# Tuning a helical minibinder against a PaaI family thioesterase

A binder for this site has to cover exposed hydrocarbon and aromatic side chains while accommodating the charges, amides and backbone groups around them. Burying a greasy surface is generally favorable, but a polar group stripped of its water usually needs a new partner.

The target is a PaaI family thioesterase from Pseudomonadota, possibly one domain of the full protein, and the binder has 83 residues. Every structure and binding outcome here is a prediction, with no affinity measurement behind it.

Target sequence: MANPADIVPFAKLTGIEIQTLEKDRVVGTLTVRSEICNIASGPAASIHGGALMTFADALGAFGAFQNLPEGCEASTTSESKTNFLSHAPIGSVLTGEAVPLKVGKRLSVWQTKITREDGELVAVVTQSQIYL

Starting binder: HSEEEEILEESVEHIREFLERVLELLEKGDESVSREEWRSMYYRVRFYEKFLKYLIKNGFSPAEEAYKLAEKALKMLEERLKQ

Predicted complex (target, then binder):
């Protein structure tokens, strides 16, 4: 199955993969590689906060684009807030699930939960997408 | 300059290849494809159709062939996903 994330160069660079892409649910995975960690190796190496932000931004943006109102051509992130809750060491496969809190004619709001394979919550992101 | 266009051309080519595979499955009526798999293809094709339309509107005419494939695939997937 083709990976929609590949149309975004930065998402491709980080290794984001889209598993589910529907109007009300976007699910992706991200494998924690040394290149997207806070330090390159060792037991303290964990996914960088910026990579988590990128992951959630991609998922919410794709959800917003799936809901693009008639007459609009694009959407853009106007606000994003991340709560960083747990570490994710090198080799972890993270799952992100973005769902809409609101889809309107001028904006939509998405919440993404990012979890480790053991179910532990790594981050929660709420973001606003403005329709243009 | 040409690097940015190469990235877009590569993306459109990968999308076109995906759309051709979807159309092949639809035309053969492959019974091994589940309803959930058809639904997953539908939403990906729907997403790509919007992206290709955006590219065309912004002057990237190489997306036109893929866009026509996306429109065709959407119609066939909608028919298949109805009852």
């Amino acid at each position: 199955m083709a990976n929609p994330a590949d149309i975004v160069p930065f998402a491709k660079l980080t290794g984001i993969e889209i598993q589910t892409l529907e109007k009300d649910r976007v699910v992706g995975t991200l494998t924690v590689r040394s290149e997207i960690c806070n330090i390159a190796s060792g037991p303290a190496a964990s996914i960088h906060g910026g990579a988590l932000m990128t992951f959630a931004d991609a998922l919410g943006a794709f959800g917003a684009f799936q809901n693009l109102p008639e007459g609009c051509e694009a959407s853009t992130t106007s606000e994003s807030k991340t709560n960083f809750l747990s570490h994710a060491p090198i080799g972890s496969v993270l799952t992100g699930e973005a769902v809409p809190l609101k889809v309107g004619k001028r904006l939509s709001v998405w919440q993404t939960k990012i979890t480790r394979e053991d179910g532990e919550l790594v981050a929660v992101v709420t973001q606003s997408q403005i329709y243009l | 300059h040409s690097e940015e266009e190469e990235i877009l051309e590569e993306s459109v080519e990968h999308i076109r290849e995906f759309l051709e595979r979807v159309l092949e499955l639809l035309e053969k009526g492959d019974e091994s494809v589940s309803r959930e798999e058809w639904r997953s293809m539908y939403y990906r094709v729907r997403f790509y159709e919007k992206f290709l339309k955006y590219l065309i509107k912004n002057g990237f005419s190489p997306a036109e062939e893929a866009y026509k494939l996306a429109e065709k695939a959407l119609k066939m997937l909608e028919e298949r996903l109805k009852q």

The starting binder docks mainly through its second helix. Each mutant carries three replacements and is compared with the parent, the best design up to that point.

## Mutant 1: M41F, R44F, F51A

On binder helix 2, Met41 grazes target Met1, and Phe51 rests on target Ile7 and Phe65. Binder Arg44 contacts target Met1 and Pro4 and hydrogen-bonds to the backbone of Ala2, Ile18 and Gln19.

The mutant is predicted to bind far worse. Both new rings meet target Met1, and Phe44 adds Leu21 but loses the hydrogen bonds. Ala51 gives up target Ile7, while binder helix 1 gains contacts. This mixed exchange identifies no single culprit.

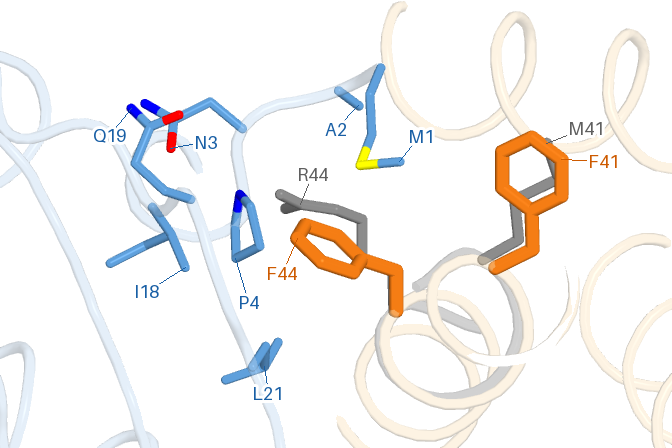
R44F and M41F near target Met1, Pro4 and Leu21, with old side chains gray, new ones orange and target residues blue. Each close-up shows one of several predicted models, with close polar atoms joined by dashes; the text follows the consensus of the predictions, so the two can differ.

## Mutant 2: S11Y, R39S, F51L

Binder Ser11, on helix 1, brushes target Asp6 and Ile7. On helix 2, Arg39 forms a salt bridge with target Glu22, and Phe51 covers target Ile7 and Phe65.

These replacements are predicted to be very damaging, and no reliable complex emerges. Tyrosine may be too bulky here, and serine cannot preserve the charge pair.

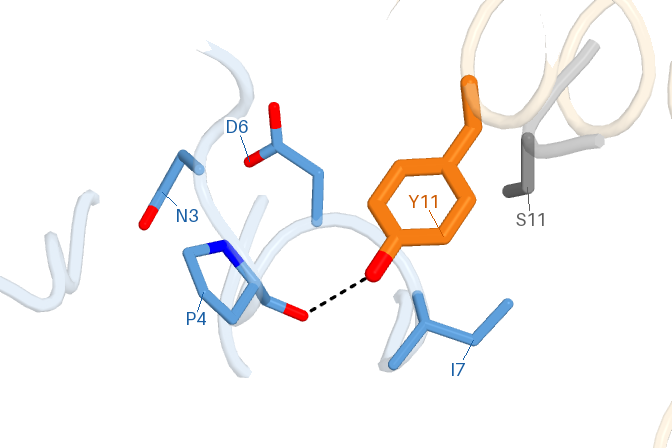
S11Y beside target Asn3, Pro4, Asp6 and Ile7.

## Mutant 3: E36D, R39K, Y54W

Binder Glu36 lies near the like-charged target Glu22, the partner of binder Arg39. Farther along helix 2, Tyr54 leans on target Glu73 and Ala74.

This combination is predicted to bind worse. Neither Asp36 nor Lys39 holds a lasting contact, and Trp54 only skims target Glu73, suggesting that both ends of the interface loosen.

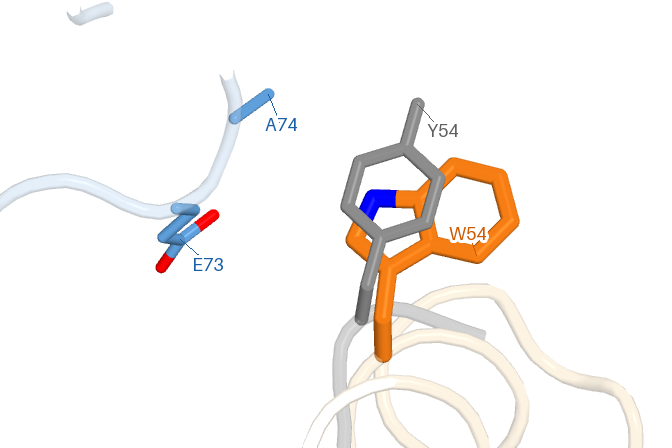
Y54W with target Glu73 and Ala74.

## Mutant 4: Y43L, R46K, K57A

On binder helix 2, Tyr43 lies against target Leu21 and Glu22, and Arg46 against target Lys23. Both hydrogen-bond with target Gln66. Binder Lys57 forms a salt bridge with target Glu73.

Predicted binding is far worse, with no dependable placement of the binder. Alanine cannot form the salt bridge, and lysine may not reproduce arginine's hydrogen bonds.

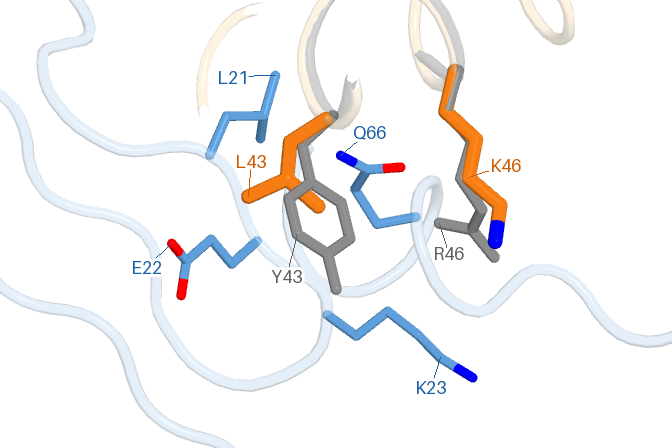
Y43L and R46K, overlaid on the parent's pose, near target Leu21, Glu22, Lys23 and Gln66.

## Mutant 5: E10R, F18Q, F47R

On binder helix 1, Glu10 has no regular partner, while Phe18 contacts target Met1 and Ala2. Phe47, on helix 2, nestles among target Pro4, Ile7, Leu21, Phe62, Phe65 and Gln66.

The set is predicted to be severely damaging, leaving the docking uncertain. Putting arginine's charge into a largely nonpolar pocket is a plausible cause.

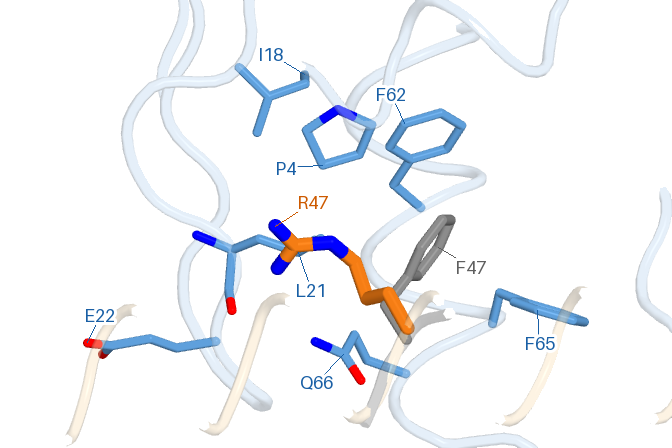
F47R among target Pro4, Leu21, Phe62 and Phe65.

## Mutant 6: Y43D, R44Y, L52F

Binder Tyr43 covers target Leu21 and Glu22, and Arg44 hydrogen-bonds to the target backbone. Leu52, also on helix 2, makes no sustained contact.

The mutant is predicted to bind worse. Tyr44 keeps the bonds to target Ile18 and Gln19 but not Ala2, Asp43 brings negative charge near target Glu22, and Phe52 stays unengaged. Binder Arg39 loses its salt bridge and Arg46 its backbone bond, and these losses may together outweigh new packing by helix 1.

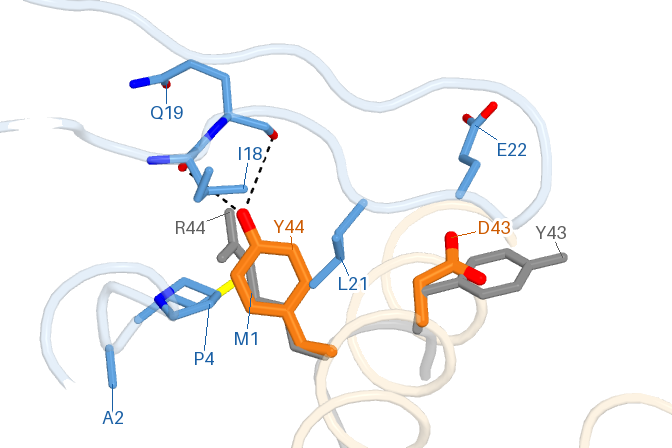
R44Y and Y43D near target Ile18, Gln19, Leu21 and Glu22.

## Mutant 7: F47L, Y48L, K50S

In the middle of binder helix 2, Phe47 occupies the nonpolar pocket, Tyr48 touches target Ala2 and Pro4, and Lys50 lies along target Phe65.

The result is predicted to bind far worse, and its orientation is unresolved. All three side chains shrink, probably leaving the center of the site poorly filled.

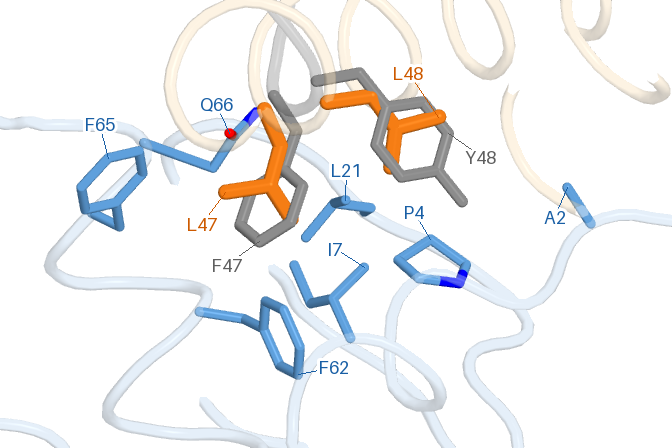
F47L and Y48L with target Ala2, Pro4, Phe62 and Phe65.

## Mutant 8: I15L, F18L, F51L

Ile15, on binder helix 1, lightly touches target Ile7. Binder Phe18 covers target Met1 and Ala2, and binder Phe51 meets target Ile7 and Phe65.

Leucine at all three positions is predicted to be very damaging. No trustworthy complex is available to inspect, but hydrophobicity alone may not substitute for the original shapes.

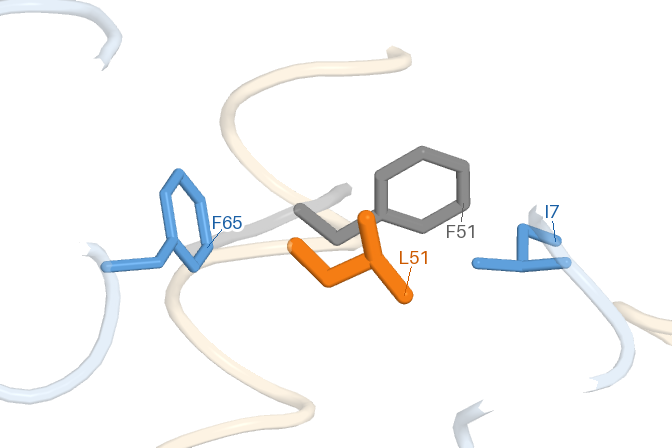
F51L beside target Ile7 and Phe65.

## Mutant 9: R39K, R46H, F47L

Binder Arg39 pairs with target Glu22, Arg46 hydrogen-bonds to target Gln66, and Phe47 sits in the pocket.

This mutant is predicted to bind far worse, without a well-defined binding mode. Leucine may underfill the pocket, while histidine may lack the reach that arginine uses.

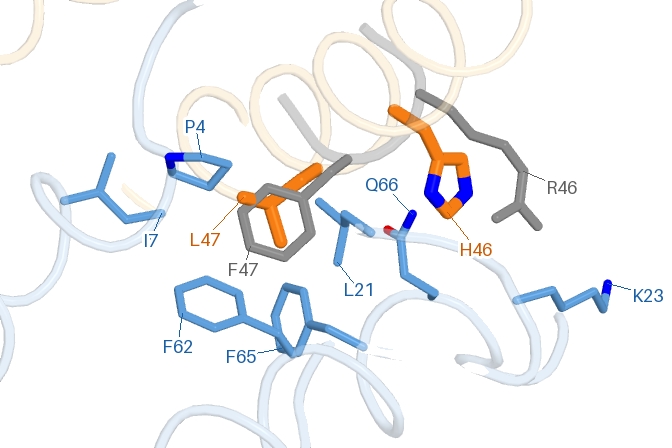
F47L and R46H near target Lys23, Phe62, Phe65 and Gln66.

## Mutant 10: R46T, Y48I, K57N

Binder Arg46 bonds to both the side chain and backbone of target Gln66. Tyr48 rests on target Ala2 and Pro4, and Lys57 pairs with target Glu73.

The replacements are predicted to be severely damaging, and the binder cannot be placed reliably. Lost polar contacts could contribute, as could the branching of threonine and isoleucine close to the helical backbone.

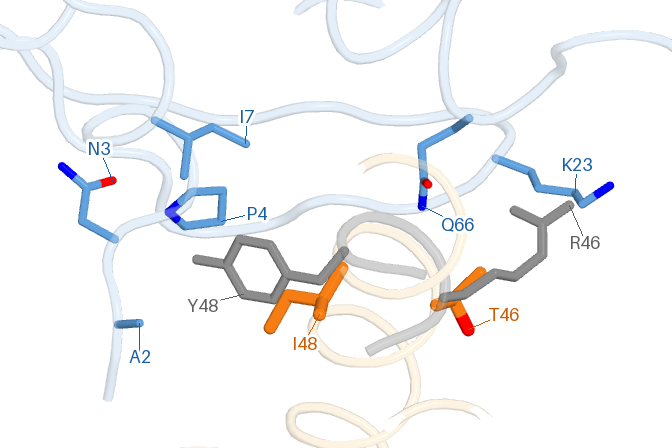
R46T and Y48I with target Ala2, Pro4, Lys23 and Gln66.

## Mutant 11: R44H, R46S, S61L

Binder Arg44 and Arg46 both donate hydrogen bonds to the target backbone. Ser61, on helix 3, has no persistent target partner.

Predicted binding is worse. His44 still touches target Met1 and Pro4, Ser46 only grazes target Gln66, and Leu61 adds no contact. The hydrogen bonds of both arginines disappear without new packing to compensate, a likely reason for the decline.

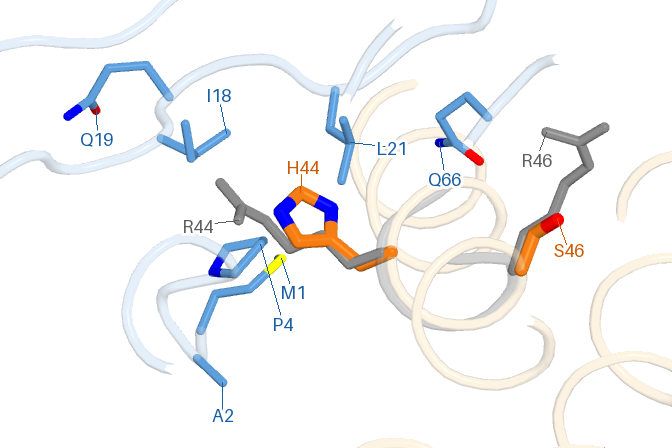
R44H and R46S near target Met1, Pro4, Gln19 and Gln66.

## Mutant 12: R39H, Y43W, F51W

Binder Arg39 and Tyr43 both engage target Glu22, with the tyrosine also on Leu21. Binder Phe51 contacts target Ile7 and Phe65.

The set is predicted to be tolerated, leaving binding about the same, so the parent stays. Trp51 keeps the old ring's partners, and Trp43 lies against target Glu22 and Lys23. His39 makes no salt bridge and binder Arg46 loses its backbone bond, suggesting that neither interaction is essential.

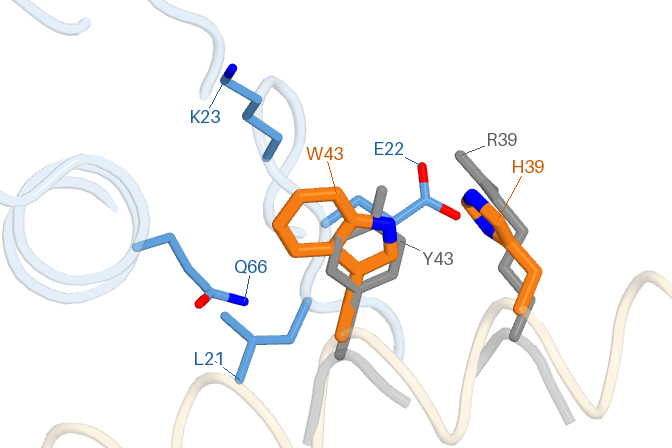
Y43W and R39H beside target Leu21, Glu22, Lys23 and Gln66.

## Mutant 13: F47Y, Y48F, K50H

Binder Phe47 fills the pocket, flanked by Tyr48 on target Ala2 and Pro4 and by Lys50 on target Phe65.

The mutant is predicted to bind far worse. Phe48 and His50 keep those partners, but Tyr47 loses target Leu21 and Gln66, and binder Tyr43 loses its backbone hydrogen bond. The pocket may accommodate a hydroxyl poorly, although that change is not tested alone.

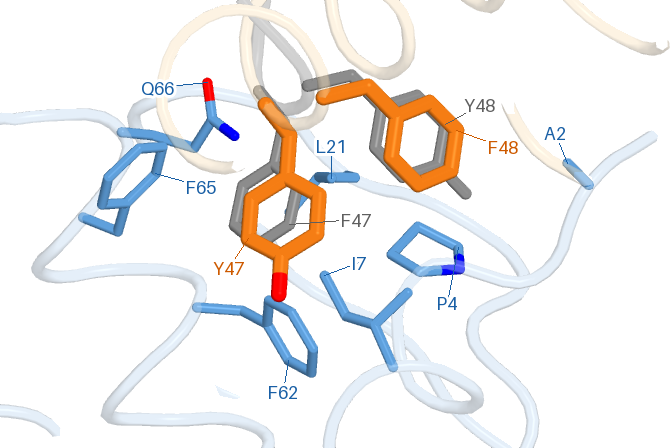
F47Y and Y48F among target Pro4, Leu21, Phe62 and Gln66.

## Mutant 14: H14D, Y43D, Y48F

His14, on binder helix 1, has no stable contact. Tyr43 lies on target Leu21 and Glu22, and Tyr48 on target Ala2 and Pro4.

This mutant is predicted to bind better and becomes the parent, carrying all three replacements forward. Asp14 brushes target Ala2, while Asp43 and Phe48 keep their predecessors' packing partners. Binder Phe47 gains a backbone hydrogen bond with target Gln66, and Lys50 reaches target Leu68. Better seating of helix 2 may offset the loss of Arg39's salt bridge and Asp43's closeness to the negative target Glu22.

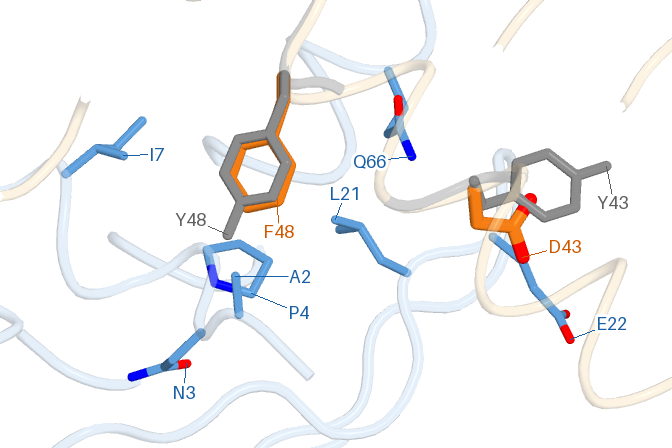
Y43D and Y48F with target Ala2, Pro4, Leu21 and Glu22.

## Mutant 15: S40K, R44F, F51A

On helix 2 of the new parent, Ser40 skims target Met1 and Phe51 contacts target Ile7. Arg44 touches target Met1 and bonds to the backbone of Ile18 and Gln19.

The combination is predicted to be advantageous, and all three replacements join the parent. Phe44 spreads across target Met1, Pro4, Ile18, Gln19 and Leu21. Lys40 lies along target Met1 and hydrogen-bonds to the Gln19 backbone. Ala51 makes little contact but may leave room for helix 1, whose Ile7, Leu8 and Ser11 now meet target Lys12, Ile7 and Asp6, respectively.

R44F and F51A also appear in mutant 1, so context matters. Lys40 may supply a hydrogen bond that Phe44 cannot, though the parents differ too.

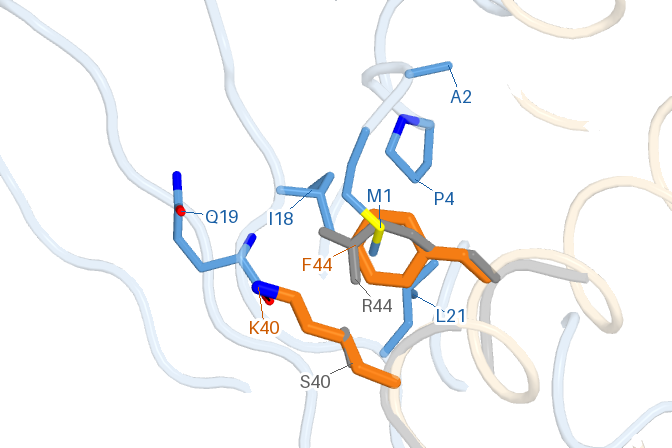
R44F and S40K near target Met1, Pro4, Ile18, Gln19 and Leu21.

## Mutant 16: I15M, D43K, A51G

Binder Ile15 grazes target Ala2 and Ile7, Asp43 contacts target Leu21, Glu22 and Gln66, and Ala51 brushes target Ile7 and Phe65.

The mutant is predicted to bind far worse. Met15 settles against target Ile7, and Lys43 gains a salt bridge with target Glu22 but loses Leu21 and Gln66. Binder Lys40 also loses its hydrogen bond. The new charge pair may come at the expense of fit, and glycine may destabilize the helix.

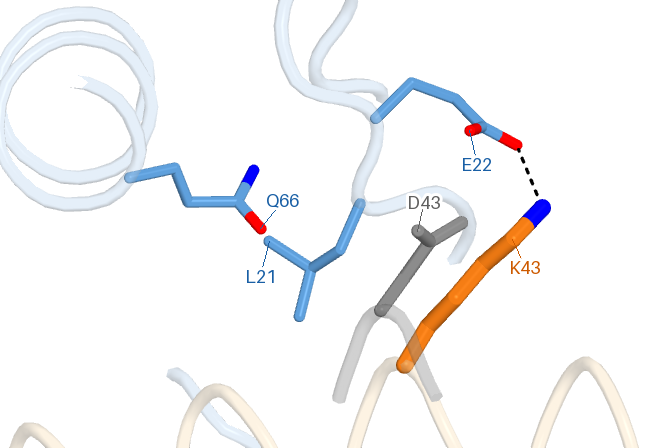
D43K beside target Leu21, Glu22 and Gln66.

## Mutant 17: I15M, F44M, F48W

Binder Ile15 lightly contacts target Ala2 and Ile7, Phe44 covers the patch between target Met1 and Leu21, and Phe48 rests on target Ala2 and Pro4.

These replacements are predicted to be very damaging. Met15 engages target Ala2 and Trp48 adds target Ile7, but Met44 retains only target Pro4. Binder Ser11 loses hydrogen bonds to target Asp6 and Lys12. Reduced coverage at position 44 probably hurts, and tryptophan may displace helix 1.

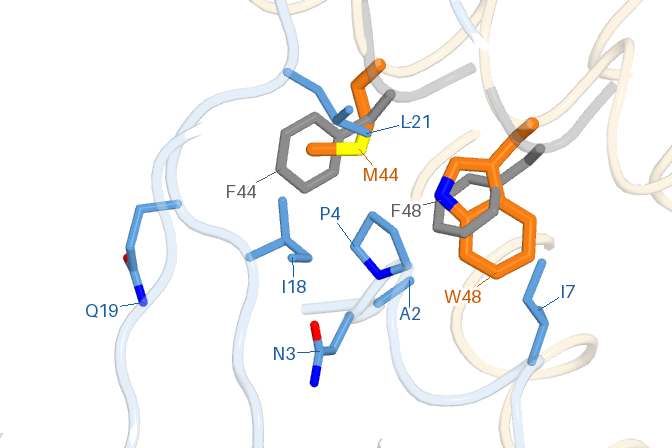
F44M and F48W with target Ala2, Pro4, Ile7 and Leu21.

## The design with H14D, S40K, Y43D, R44F, Y48F and F51A

Mutant 15 is the best overall. It is predicted to bind far better than the starting design, with a confidently modelled interface.

Final binder: HSEEEEILEESVEDIREFLERVLELLEKGDESVSREEWRKMYDFVRFFEKALKYLIKNGFSPAEEAYKLAEKALKMLEERLKQ

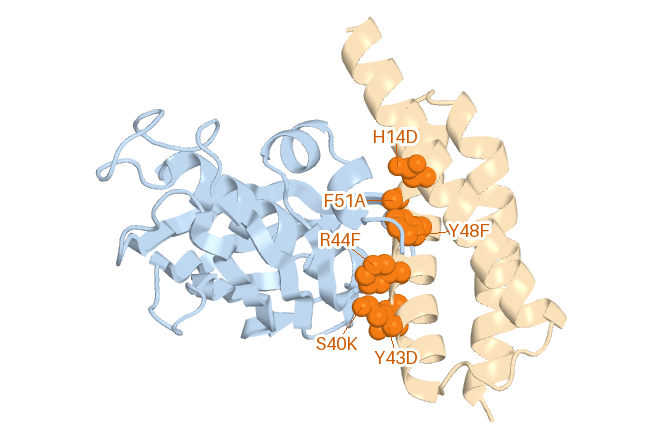
The final complex, with the target pale blue, the binder pale orange and side chains that differ from the start as orange spheres.

## What this target wants from a binder

The predictions favor an aromatic core on binder helix 2. Phe47 fills the pocket lined by target Leu21, Phe62 and Phe65, Phe44 covers the neighboring patch around target Ile18, and Phe48 lies on target Ala2 and Pro4. On helix 1, Phe18 covers the target's N terminus. In this setting, a small alanine at binder position 51 accompanies added helix 1 contacts with target Asp6, Ile7 and Lys12.

Around the core, the predictions favor long polar side chains: binder Lys40 for the backbone of target Gln19, Arg46 for target Gln66, and Lys57 for target Glu73. At binder position 43, keeping the backbone hydrogen bond with target Gln66 appears more useful than complementing the charge of target Glu22.

Because replacements come in groups, these individual roles remain inferences. Still, every mutant that replaces binder Phe47 or Arg46 is predicted to bind worse. The predictions also argue against trading interface rings for leucine, putting glycine into helix 2, and pursuing a salt bridge at the cost of packing and backbone hydrogen bonds.